The target is a bacterial maltose/galactoside acetyltransferase domain-containing protein, possibly just one domain of it.

Target sequence: MLRTLLLYLIYWKEKFRLYKQVSFNGFTVVYAFRKSRICWGRNIVINSHSLSNLAGMHQRTILVARDGGKIRLGDNVSVSGTTIYALESVEIGDNTQIGVNTIIMDNDFHPLNITARRMNDRNAIRRKPVRIGNDCFIGMNVIICKGTVLGDRCIVGAGSVVCGVYPDDSVIIGNPAIRKR

Starting minibinder sequence: DEEEEEEFEEILEEVAELFAKGELSAAIIAFGGNVYFFTNDEEAFAEYFDLSEEEAKELFEEVREN

Backbone model:
């Protein structure tokens, strides 16, 4: 039975800093599993309602930190219909905007080894931190793979699949994504 | 709307089950213009709301009694 005491914390939304610090536009669910954390900057916008971003959003935003993983959203970050699923670390810098339907995972979700996958062996899931710098623009329908590091002021073209390390001021496009500048 | 209200209730049941299994540290649900925060961890509560240890204990006790 869920403790009913925890539910009362929710209705005092004007007393809690998180409510004042994050704008949730639409039905949104955020999970922090045991030993995991999600850390919030200020003035964050989370778009989940299909019309809260008119660029063609087709799912609500999903934020999940699991297996001791951490998600850190810097100040003034916006996401729309975005999935962030962290098993180790996903860090997004200040003023970065994430386009609609983009997926960011610091892991493979399942083991690549057949036997480990059959056994649902979570310890065999490959994972590597993802870091996106400040003032980046990530286009719509982008996939950010485990181990990706983007410097500050990067631009990622819509539909890109990004795996790798890119310096500040990069323009990154394609699948597999290639640095254009 | 009615479909989202049904989904909200289903998610509440799922959250309760995950907490009962000891699998969640915290959950946040934004629905109907409200933000619902669930936790059974005083430290997670303080960290999520950026409260001092003292403030967190005070609020946690206040909610418990209501």
């Amino acid at each position: 039975m869920l403790r009913t005491l925890l539910l009362y914390l929710i209705y005092w939304k004007e007393k809690f800093r998180l409510y004042k610090q994050v704008s949730f536009n639409g039905f949104t669910v955020v999970y922090a599993f045991r030993k995991s954390r999600i850390c919030w900057g200020r003035n964050i916008v989370i778009n989940s309602h299909s019309l809260s971003n008119l660029a063609g959003m087709h799912q609500r935003t999903i934020l999940v930190a699991r297996d001791g993983g951490k998600i850190r959203l810097g100040d003034n970050v916006s996401v729309s219909g975005t999935t962030i699923y962290a098993l180790e670390s996903v860090e997004i810098g200040d003023n970065t905007q994430i386009g609609v339907n983009t997926i960011i995972m610091d892991n493979d979700f399942h083991p690549l080894n057949i036997t480990a996958r059959r056994m649902n062996d979570r310890n065999a899931i490959r994972r590597k931190p993802v870091r996106i710098g400040n003032d980046c623009f990530i286009g719509m329908n982008v996939i950010i793979c485990k181990g990706t590091v983007l410097g500050d002021r990067c631009i990622v073209g819509a539909g890109s699949v990004v795996c790798g390390v890119y310096p500040d001021d990069s323009v990154i496009i394609g699948n597999p994504a290639i640095r254009k500048r | 709307d009615e479909e989202e209200e049904e989904e909200f209730e289903e998610i509440l049941e799922e959250v309760a089950e995950l907490f009962a299994k000891g699998e969640l540290s915290a959950a946040i649900i934004a629905f109907g213009g409200n933000v619902y925060f669930f936790t059974n961890d005083e430290e997670a509560f303080a960290e999520y709301f950026d409260l001092s240890e003292e403030e967190a204990k005070e609020l946690f006790e206040e909610v418990r009694e209501n």

All structures here, and all verdicts on whether binding rises, falls or holds, are computed rather than measured.

The binder's Val63, in its third helix, only grazes target Tyr8. Does V63L leave the predicted affinity intact? Yes, it is about the same. Leu63 just brushes target Leu9, so the longer side chain seems to find little to grip. The starting sequence remains the working design.

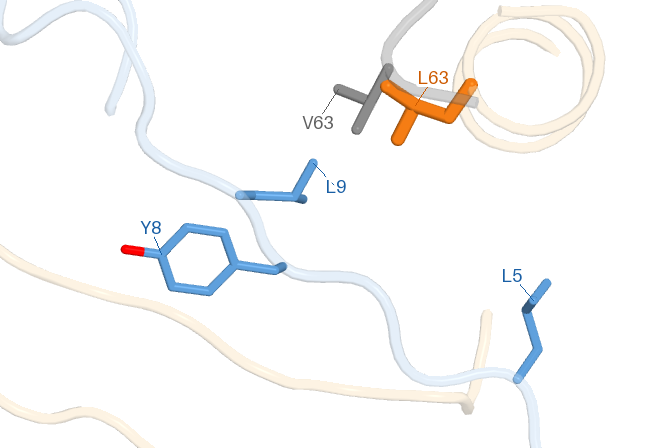
V63L near target Leu5, Tyr8 and Leu9, with the old side chain gray, the new one orange and the target's residues blue. Dashes in these pictures mark polar contacts in a single prediction; the description keeps to bonds found in a majority of the models.

Binder Asn40, in a loop, has no steady target contact, while Phe49 in the second helix rests on target Phe16. Would ordering N40D+F49M give a better binder? Yes, a better one is predicted. Asp40 forms a salt bridge with target Arg34, and Met49 reaches Trp12 and Lys15 as well as Phe16. Binder Gly22 and Leu24 also gain backbone hydrogen bonds to Arg34. Charge pairing and methionine's flexible reach may both help. This becomes the working design.

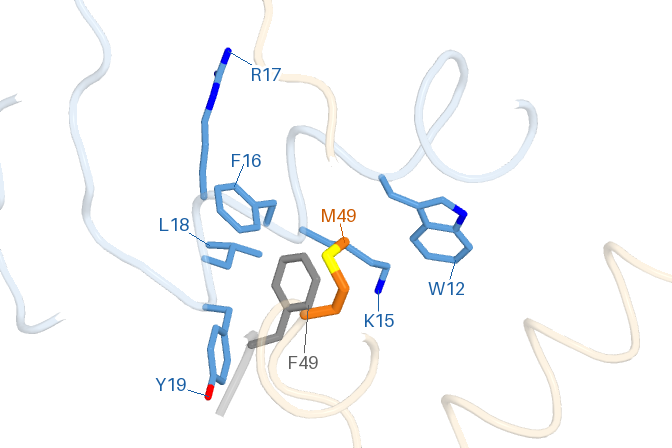
F49M beside target Trp12, Lys15, Phe16, Arg17, Leu18 and Tyr19.

Binder Asp40 now pairs with target Arg34. What is D40Y likely to do to binding? The prediction is weaker binding. Tyr40 finds no steady contact, and binder Leu24 loses its hydrogen bond to Arg34. A neutral ring probably cannot replace the charge, and Asp40 stays.

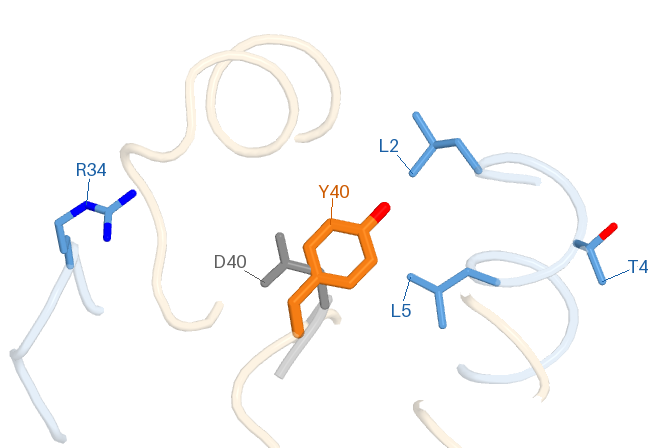
D40Y with target Leu2, Thr4, Leu5 and Arg34.

In the loop before the binder's first strand, Glu23 lies against target Phe33 and shares a backbone hydrogen bond with Arg34, while Leu24 contacts Tyr31, Phe33 and Arg34. If E23Y+L24W were made, would binding suffer? Yes, it is predicted to suffer badly. The complex can no longer be modelled with confidence, so there are no new contacts to read. Two large rings may crowd this loop, and neither is kept.

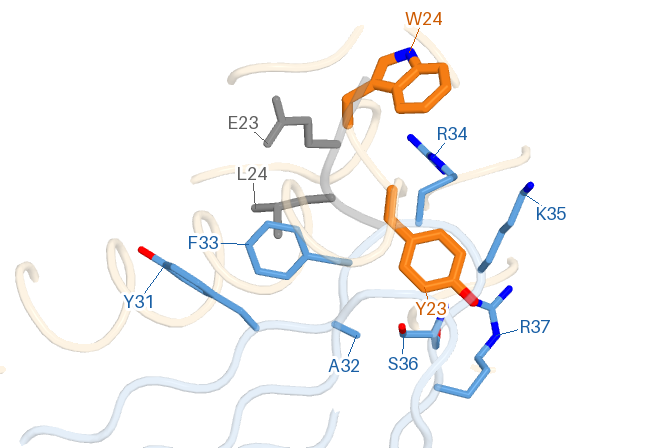
E23Y+L24W laid onto the earlier design's pose, beside target Tyr31 through Arg37.

Binder Ile11, in the first helix, sits against target Phe27, and Phe45 in the second has no steady contact. Does I11E+F45I preserve affinity? No, predicted affinity drops. Glu11 touches target Val29 and hydrogen bonds to Tyr31 but leaves Phe27, while Ile45 meets Trp12. Putting a charge on a greasy patch is a plausible cost, though either swap could be responsible. Both are dropped.

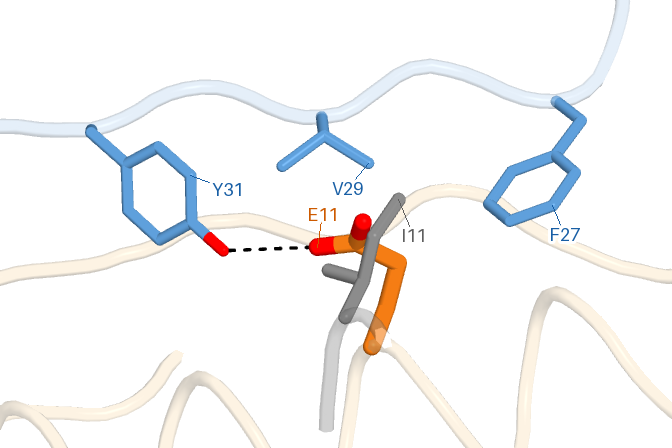
I11E among target Phe27, Val29 and Tyr31.

On the binder's first strand, Ile29 nestles against target Val29, while Glu47 in the second helix has no steady partner at this stage. Would ordering I29M+E47G give a better binder? No, the prediction is a worse one. Met29 turns to target Phe27, Gly47 makes a backbone hydrogen bond to Arg17, and binder Leu18 loses Tyr31 and Phe33. Isoleucine favors strands and glycine loosens helices, so either swap may unsettle the binder. The working design is unchanged.

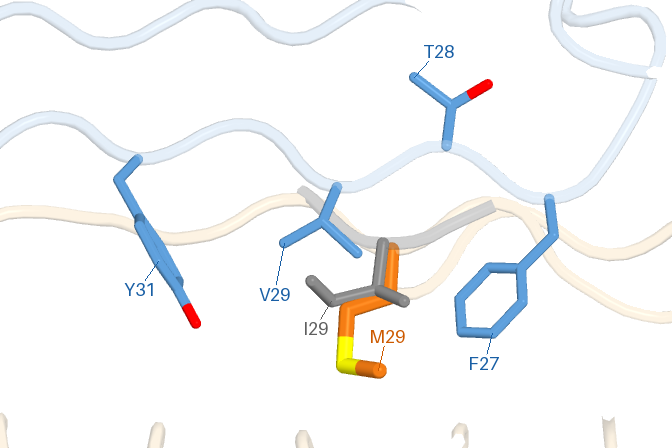
I29M alongside target Phe27, Thr28, Val29 and Tyr31.

Binder Ala26, in the first strand, pairs backbone to backbone with target Ala32, and Phe45 still lacks a steady contact. What is A26V+F45L likely to do to binding? It is expected to enhance it. Val26 keeps the same pairing and Leu45 has no steady contact either, so the contacts do not explain the gain. Valine's preference for strands and leucine's for helices might steady the fold. Both swaps enter the working design.

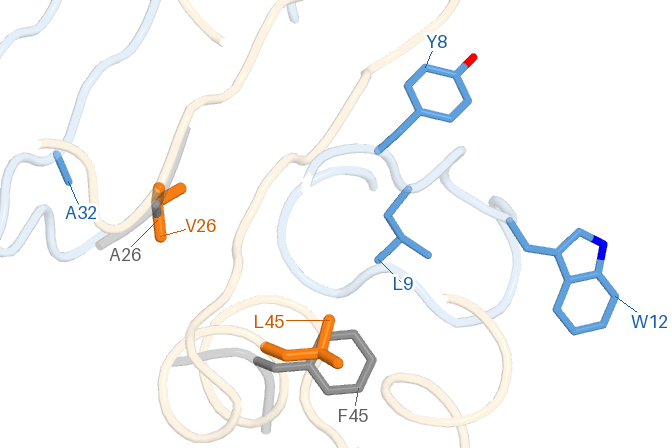
A26V+F45L with target Tyr8, Leu9, Trp12 and Ala32.

Binder Glu7, in the first helix, leans on target Phe27 and forms a salt bridge with Arg60. If E7M were made, would binding suffer? Yes, modelled binding weakens. Met7 touches both residues but cannot pair charges. Binder Glu4 takes up a bridge to Arg60, apparently without making up the loss, and binder Leu18, Ile29 and Ala30 each lose a contact. Glu7 is retained.

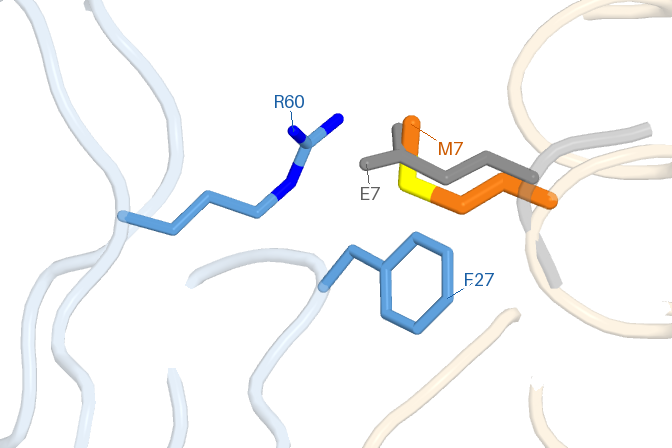
E7M next to target Phe27 and Arg60.

Binder Asp40 still holds its salt bridge to target Arg34. Does D40H leave affinity intact? No, the computed affinity falls. His40 gives up the bridge and settles against target Leu5. With both histidine and tyrosine faring worse, the small acidic side chain appears to matter, and it stays.

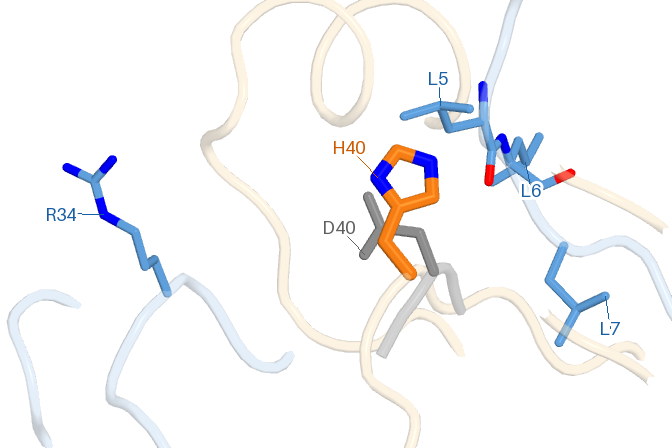
D40H with target Leu5, Leu6, Leu7 and Arg34.

Binder Phe19, in the first helix, has no steady contact, and Ala27 in the first strand lies against target Tyr31. Would ordering F19Y+A27R give a better binder? No, it is predicted to be worse. Tyr19 reaches target Leu5 and Arg27 still touches Tyr31, but binder Glu14, Val15 and Leu18 all lose their hold on that tyrosine. The long arginine may push the helix away, although it is not tested alone. Neither swap is carried forward.

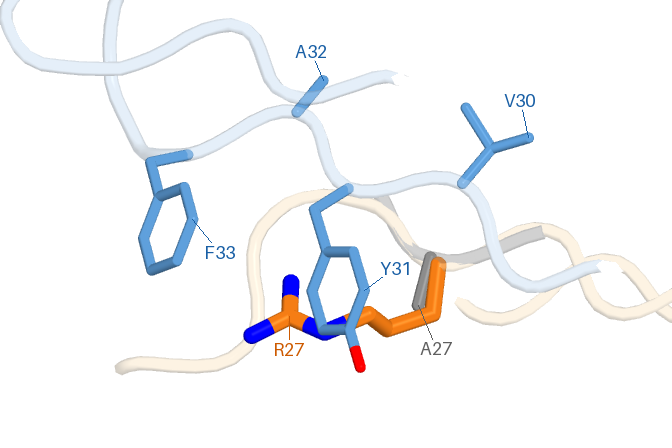
A27R beside target Val30, Tyr31, Ala32 and Phe33.

Asp41, in a binder loop, has no steady target contact in the working design. What is D41L likely to do to binding? The prediction is that it diminishes it. Leu41 finds target Leu7, but the binder shifts, breaking Glu47's links to target Arg17 and Arg37 and parting Met49 from Phe16. The new greasy contact may favor a poorer placement, so Asp41 remains.

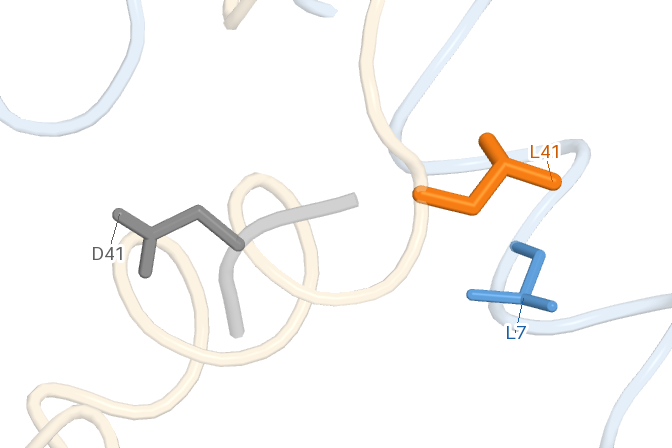
D41L near target Leu7, with the old binder laid onto the new pose.

Leu59, in the binder's third helix, makes no lasting contact with the target. If L59I were made, would binding suffer? No, it is actually predicted to improve. Ile59 makes no lasting contact either, so any benefit is presumably indirect, perhaps through the binder's own packing. L59I joins the working design.

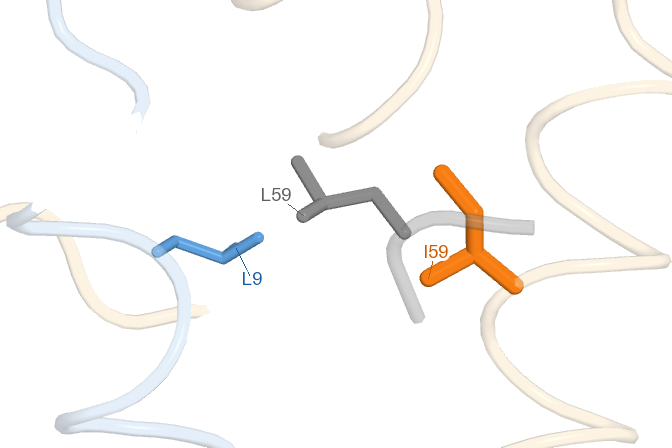
L59I with target Leu9.

Binder Phe31, in the first strand, rests on target Phe27, and Val63 now skims target Met1. Does F31H+V63Y keep affinity intact? No, it is computed to drop. His31 hardly reaches Phe27, and Tyr63 only grazes Leu7. Binder Ile28 and Tyr48 also lose target Phe16. Weaker ring-to-ring packing is a likely cause, though the tyrosine may contribute. Both swaps are set aside.

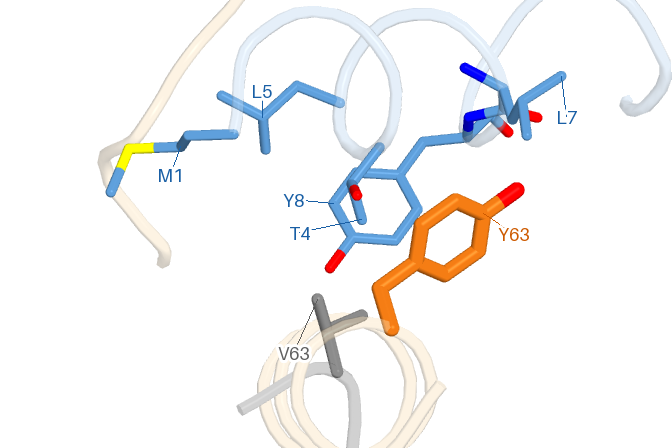
V63Y with target Met1, Thr4, Leu5, Leu7 and Tyr8.

Binder Phe8, in the first helix, also contacts target Phe27. Val35, in the second strand, fits among target Phe16, Tyr19 and Phe24, with a backbone hydrogen bond to Tyr19. Would ordering F8S+V35A give a better binder? No, a far worse one is predicted. Ser8 still touches Phe27, but Ala35 loses Tyr19, the binder moves, and its Glu23 loses a salt bridge to target Arg66. Smaller side chains probably leave these aromatic patches underfilled. The working design stands.

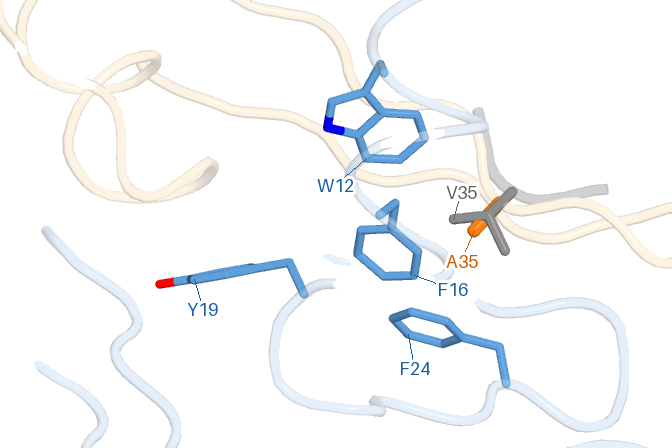
V35A among target Trp12, Phe16, Tyr19 and Phe24.

Binder Ala30 touches target Phe24 and Thr28 and pairs with the Thr28 backbone. Tyr48, in the binder's second helix, sits among target Phe16, Leu18 and Trp40, with hydrogen bonds to Trp40 and the backbones of Arg17 and Ile38. What is A30G+Y48H likely to do to binding? It is expected to weaken it sharply. Gly30 keeps only the backbone pairing, His48 makes only glancing contacts, and the binder shifts. Histidine probably lacks tyrosine's reach and greasy surface, while glycine may loosen the strand. Neither is adopted.

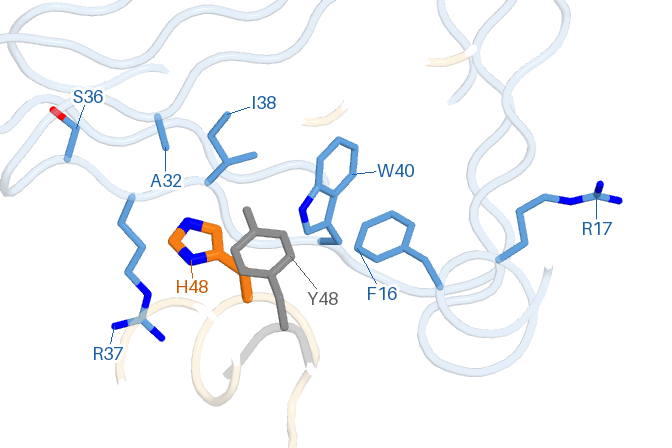
Y48H with target Phe16, Arg17, Ala32, Ser36, Arg37, Ile38 and Trp40.

The best design overall carries A26V+N40D+F45L+F49M+L59I. It is predicted to bind far better than the start, with a confidently modelled interface.

Final sequence: DEEEEEEFEEILEEVAELFAKGELSVAIIAFGGNVYFFTDDEEALAEYMDLSEEEAKEIFEEVREN

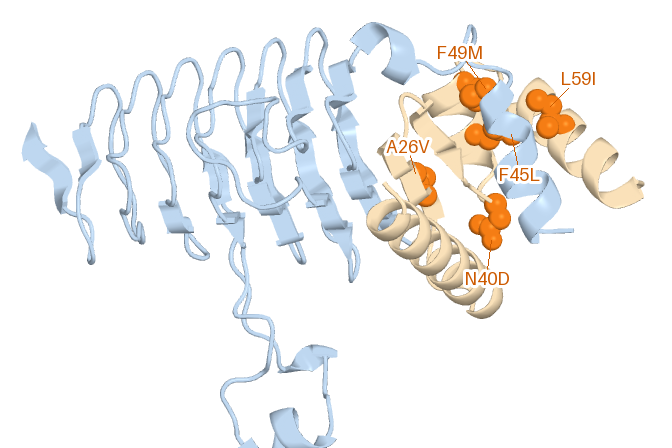
The whole final complex, with the target pale blue, the binder pale orange and side chains that differ from the start as orange spheres.

The predictions favor a binder whose first strand pairs with the backbone of target Thr28, Val30 and Ala32, with hydrophobic side chains covering the aromatics nearby. Binder Phe8, Ile11 and Phe31 cover target Phe27, while Val15, Leu18, Leu24 and a small Ala27 surround Tyr31. Binder Val35, Tyr48 and Met49 gather around target Phe16, with Tyr48 adding hydrogen bonds. Much of this evidence comes from paired swaps, so individual shares are uncertain.

Acidic side chains are favored near the target's arginines: binder Glu7 at Arg60, Glu23 at Arg66 and Glu47 at Arg37. Asp40 outperforms both rings tried there, although its bridge to Arg34 is not a steady contact in the final model. The designs predicted to do best also carry modest hydrophobic swaps at binder positions 26, 45 and 59, which add no contacts. The predictions argue against bulky rings at 23 and 24 together, against shrinking or adding charge to the hydrophobic anchors, and against trading an aspartate at 40 or 41 for a stray greasy contact.